User: A proline set in a helix, with hydrophobic side chains and lysines nearby, marks this site on a cyclic nucleotide-binding domain-containing protein from Thermodesulfobacteriota.

The target is: MPKNAKFITQDYKEGETLFVQGDTGDYIYIVINGSVEVRKECKGKSECIAKVSSGDILGEMAVLTDEPRCASCVAVEPTRVIMVRDRTLRLALLNNDLPILKPLTSQLIMRFKEAQQQADFYRVKCKKLEQELARLKENLLQFEIQEDN

The starting minibinder, of 94 residues, is: SEDLIKANFKLISVQVEKAENSKDPEEKKERIGLIIESLEAMLGAMPEEEFPEQRKELEEIKKLAGKDPDEVVKRLKKFVKEFEKAVDEYLKNN

How do they meet?

Model: None of these binders has been made or assayed, so every structure and outcome is a prediction. The binder's first helix lies across the target's strands and reaches that proline, Pro103. Its second helix follows the target's helical stretch from Pro99 to Glu114. Each variant is compared with the parent sequence, the best design up to that point.

User: What happens with binder aspartate 3 to leucine and alanine 41 to serine?

Model: This variant comes out far behind in the prediction, with no reliable placement on the target. In the parent, Asp3 hydrogen-bonds to target Thr9 and forms a salt bridge with Arg80, while binder Ala41 rests against target Pro99 and Lys102. Leucine cannot make those polar bonds, but either substitution could be responsible.

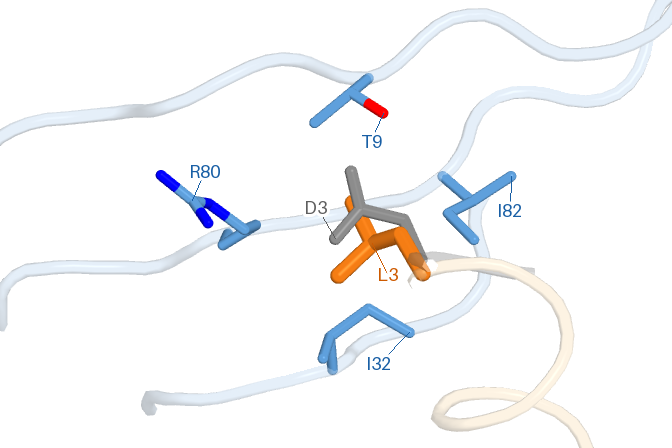
Aspartate 3 to leucine, with the old side chain gray, the new one orange, and target Thr9, Ile32, Arg80 and Ile82 blue. Here and below, any dashes link polar atoms that lie close in one sampled model; the text follows the consensus of the predictions, so the two can differ.

User: And glutamate 27 to arginine, in the second helix?

Model: It comes out about level in the prediction, so the parent stays. Glu27 sits near the like-charged target Glu114, whereas arginine hydrogen-bonds to target Gln117 and lies against Met110 and Lys113. Binder Glu30 loses its packing on that same pair, which may cancel the gain.

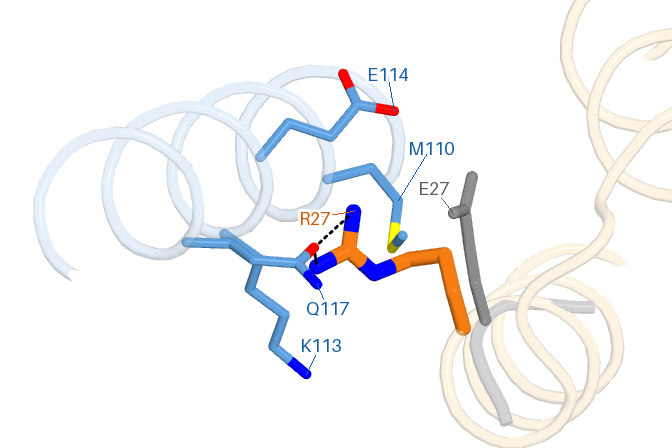
Glutamate 27 to arginine, with target Met110, Lys113, Glu114 and Gln117.

User: What about asparagine 8 to phenylalanine, in the first helix?

Model: It is less likely to bind, by the model. The ring touches target Ile100 and Pro103 but cannot replace asparagine's hydrogen bond to the Ile100 backbone. Binder Asp3, Ala7 and Leu11 also lose some strand contacts, suggesting that the bulk shifts the helix.

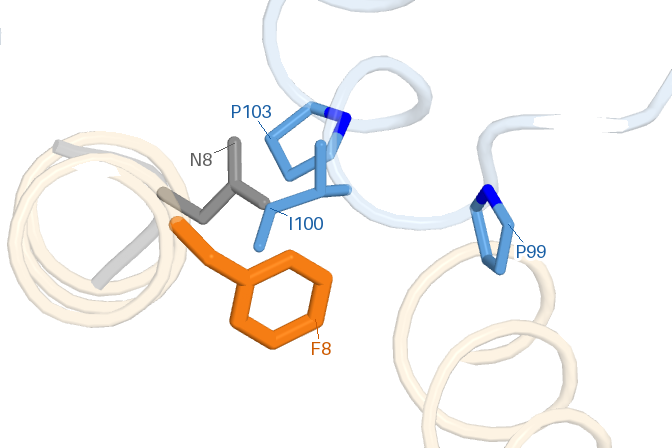
Asparagine 8 to phenylalanine, beside target Pro99, Ile100 and Pro103.

User: Glutamate 30 to tryptophan, with glutamate 37 to glutamine?

Model: The pair falls far behind in the prediction, and no dependable complex emerges. In the parent, these second-helix glutamates form salt bridges with target Lys113 and Lys102, respectively. The lost charges or tryptophan's size could explain it.

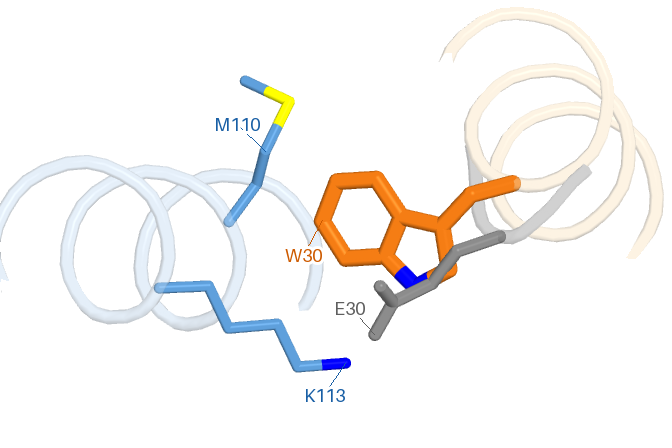
Glutamate 30 to tryptophan, near target Met110 and Lys113.

User: How does glutamate 30 to isoleucine fare?

Model: It is about as likely to bind, by the model, and is not kept. Isoleucine gives up the salt bridge to target Lys113 and only grazes Met110, so that bridge appears dispensable here.

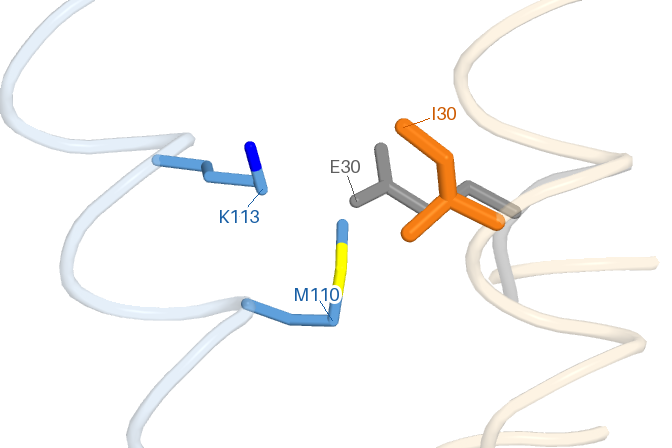
Glutamate 30 to isoleucine, with target Met110 and Lys113.

User: Glutamate 37 to glycine and methionine 42 to alanine?

Model: This variant is much less likely to bind, by the model, and its position on the target is uncertain. Glycine removes the salt bridge to target Lys102 and tends to loosen helices. Binder Met42 only brushes target Pro103, though it might support the binder's own fold. The effects cannot be separated.

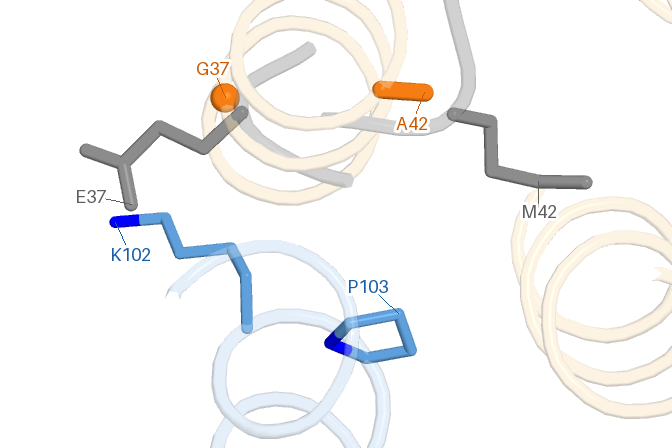
Glutamate 37 to glycine and methionine 42 to alanine, near target Lys102 and Pro103.

User: What does glutamate 27 to lysine do?

Model: It comes out behind in the prediction. Lysine hydrogen-bonds to target Gln117 but lacks arginine's packing. Elsewhere the binder gains hydrogen bonds while losing packing against target Thr9 and Ile32. Relieving the repulsion with target Glu114 is apparently not enough.

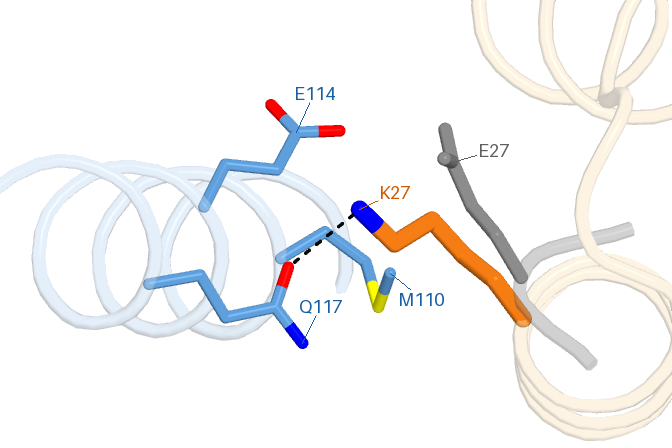
Glutamate 27 to lysine, with target Met110, Glu114 and Gln117.

User: And alanine 45 to glutamate?

Model: This one comes out ahead in the prediction and becomes the parent sequence. Alanine, late in the second helix, scarcely reaches target Ile100, while glutamate lies against it. No salt bridge appears, so the benefit may come from length more than charge.

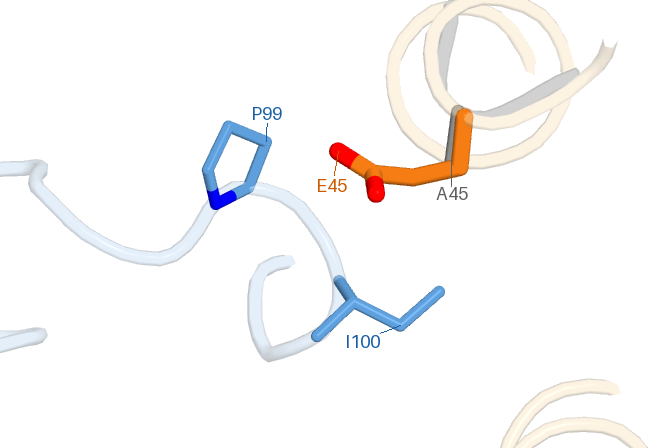
Alanine 45 to glutamate, beside target Pro99 and Ile100.

User: Leucine 11 to glutamine, with glutamate 30 to leucine?

Model: The variant lands far behind in the prediction, without a trustworthy binding arrangement. Binder Leu11 sits among target Ile30, Ile57, Pro103 and Leu104, a hydrophobic patch ill suited to an amide. Because position 30 tolerates isoleucine, glutamine is the likelier cause, though it is not tried alone.

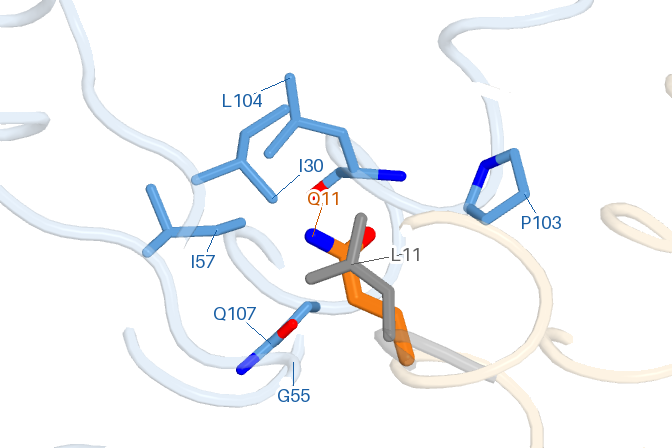
Leucine 11 to glutamine, among target Ile30, Ile57, Pro103 and Leu104.

User: Glutamate 27 to leucine, with serine 38 to aspartate?

Model: It is more likely to bind, by the model, and both substitutions join the parent sequence. Leu27 replaces a charge near target Glu114 with packing against Met110, Lys113 and Gln117. Binder Asp38 keeps serine's contact with target Pro103, adding a salt bridge to Lys102 and a hydrogen bond to Ser106. Binder Asp24 and Leu34 also gain contacts, although some packing is lost elsewhere. Either substitution, or both, may supply the benefit.

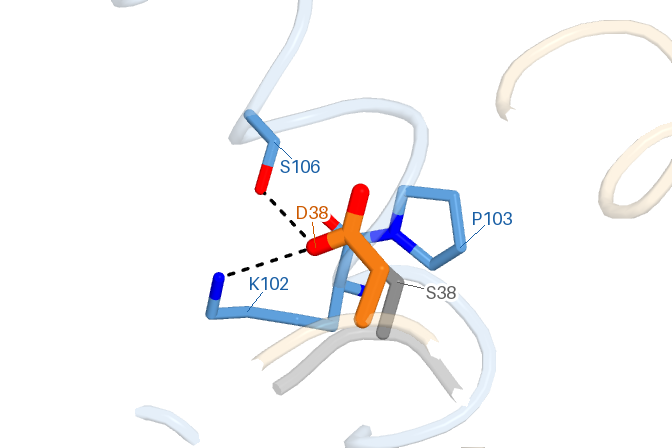
Serine 38 to aspartate, with target Lys102, Pro103 and Ser106.

User: Leucine 34 to glutamine and aspartate 38 to tyrosine?

Model: These come out far behind in the prediction, leaving no convincing fit. In the parent, Leu34 covers target Ser106, Ile109 and Met110. Glutamine brings polarity to that largely hydrophobic surface, and tyrosine puts a large neutral ring where an acid pairs with target Lys102. Both are plausible liabilities.

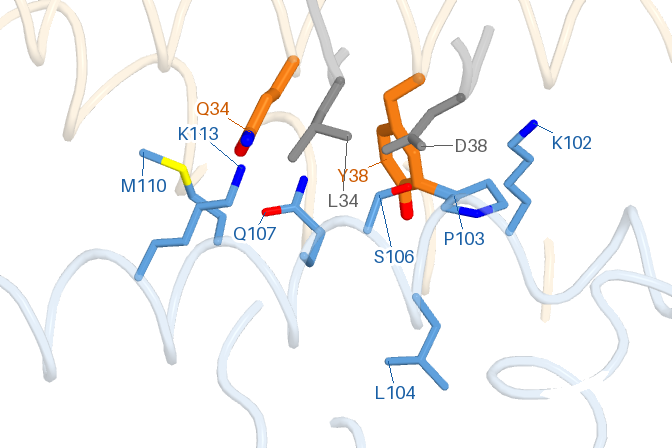
Leucine 34 to glutamine and aspartate 38 to tyrosine, near target Lys102, Pro103, Ser106 and Met110.

User: What about leucine 11 to methionine with glutamate 37 to tyrosine?

Model: The variant is less likely to bind, by the model. Methionine keeps leucine's contacts and adds target Gly55. Tyrosine leans on target Lys102, but the salt bridges to that lysine from binder positions 37 and 38 disappear, which may be the main cost.

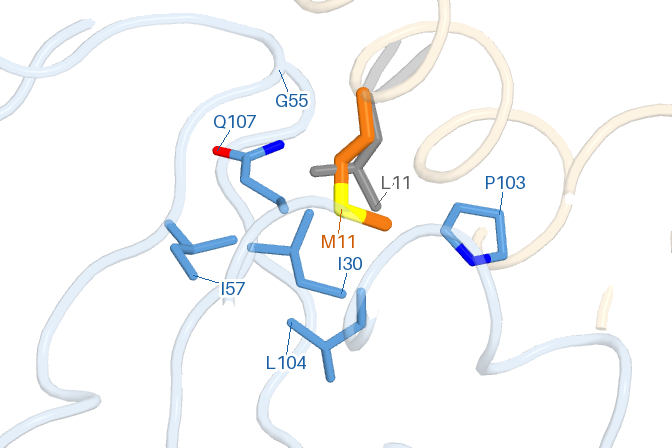
Leucine 11 to methionine, with target Ile30, Gly55, Pro103 and Leu104.

User: And lysine 6 to glutamate with leucine 11 to methionine?

Model: This pair comes out ahead in the prediction and is carried forward. Glu6 rests on target Ile32, which lysine hardly reaches, and binder Met11 again extends to target Gly55. Binder Leu4 gains target Leu101, while binder Leu27 loses target Met110. The result points to tyrosine as the previous variant's problem, without showing that methionine helps by itself.

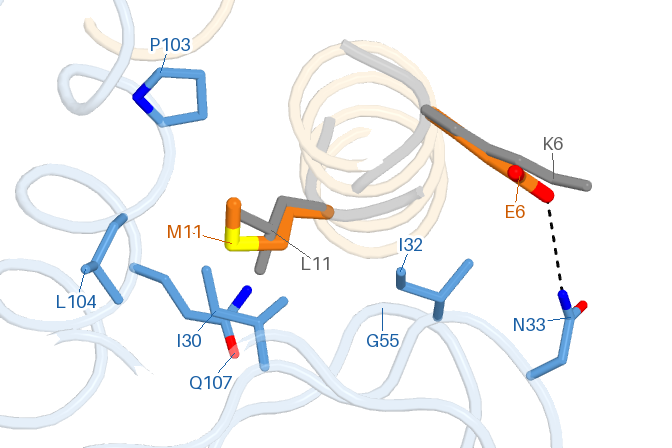
Lysine 6 to glutamate and leucine 11 to methionine, with target Ile30, Ile32, Gly55 and Pro103.

User: Leucine 4 to phenylalanine?

Model: By the model, it is less likely to bind. The ring retains leucine's contacts with target Phe7, Ile82, Ile100 and Leu101, and adds Ile30 and Val84. The contacts do not explain the setback, though crowding is possible.

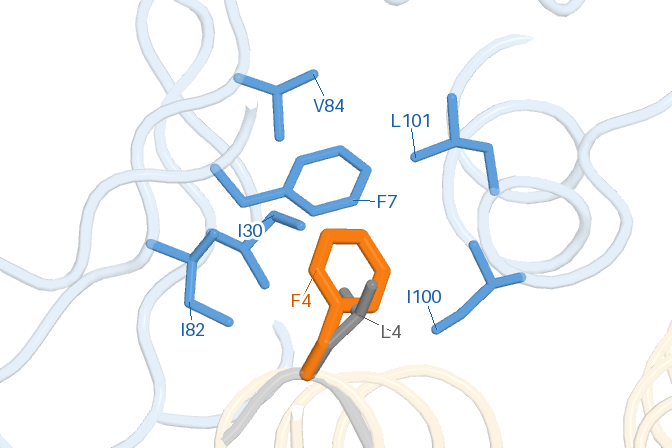
Leucine 4 to phenylalanine, among target Phe7, Ile30, Ile82, Val84, Ile100 and Leu101.

User: Asparagine 8 to phenylalanine, with valine 14 to asparagine?

Model: The prediction is essentially unchanged, and the parent stays. Phe8 again forfeits the hydrogen bond to target Ile100. Binder Asn14 keeps valine's contact with target Gly55 and hydrogen-bonds to Asp56 and the Ser54 backbone. These bonds may offset the phenylalanine, although its solo result comes from an earlier parent.

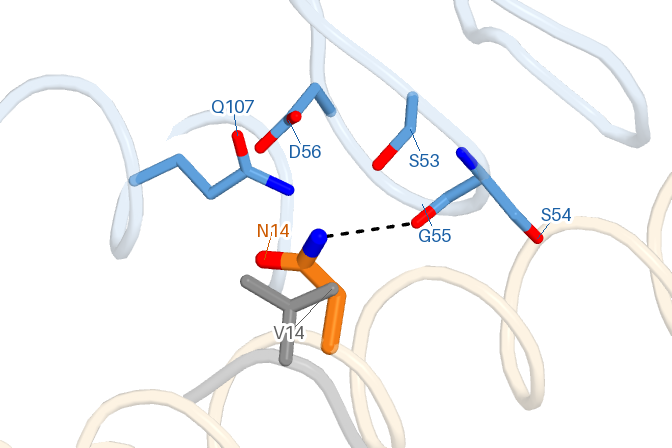
Valine 14 to asparagine, beside target Ser54, Gly55 and Asp56.

User: Which design is best overall?

Model: It combines lysine 6 to glutamate, leucine 11 to methionine, glutamate 27 to leucine, serine 38 to aspartate and alanine 45 to glutamate. It comes out far ahead of the start in the prediction, with a confidently modelled interface.

Its sequence is: SEDLIEANFKMISVQVEKAENSKDPELKKERIGLIIEDLEAMLGEMPEEEFPEQRKELEEIKKLAGKDPDEVVKRLKKFVKEFEKAVDEYLKNN

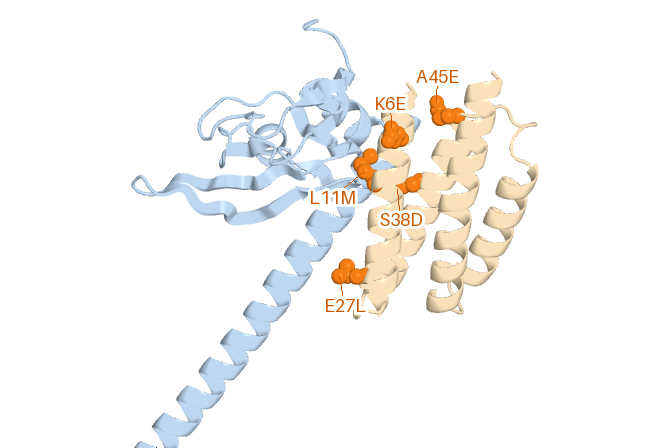
The final complex, with the target pale blue, the binder pale orange and side chains that differ from the start as orange spheres.

User: What does this target want from a binder?

Model: The predictions favor a hydrophobic center with well-placed polar partners. On the binder's first helix, that means leucine at 4 against target Phe7, Ile82 and Ile100, and methionine or leucine at 11 against target Ile30, Pro103 and Leu104. Between them, binder Asn8 bonds to the target's Ile100 backbone.

On the second helix, they favor leucine at 34 over target Ile109 and Met110, and acids at 37 and 38 facing target Lys102. Leucine at binder position 27 and, on the first helix, glutamate at 6 accompany gains. The evidence for these, and for position 11, comes from paired substitutions. Glutamate at 45 helps alone, though its contact with target Ile100 is not evident in the final complex, and binder position 30 can spare its charge.

The predictions argue against phenylalanine at binder position 4, phenylalanine alone at 8, and lysine at 27. They also disfavor the combinations that put glutamine at 11 or 34, or that take an acid away from target Lys102.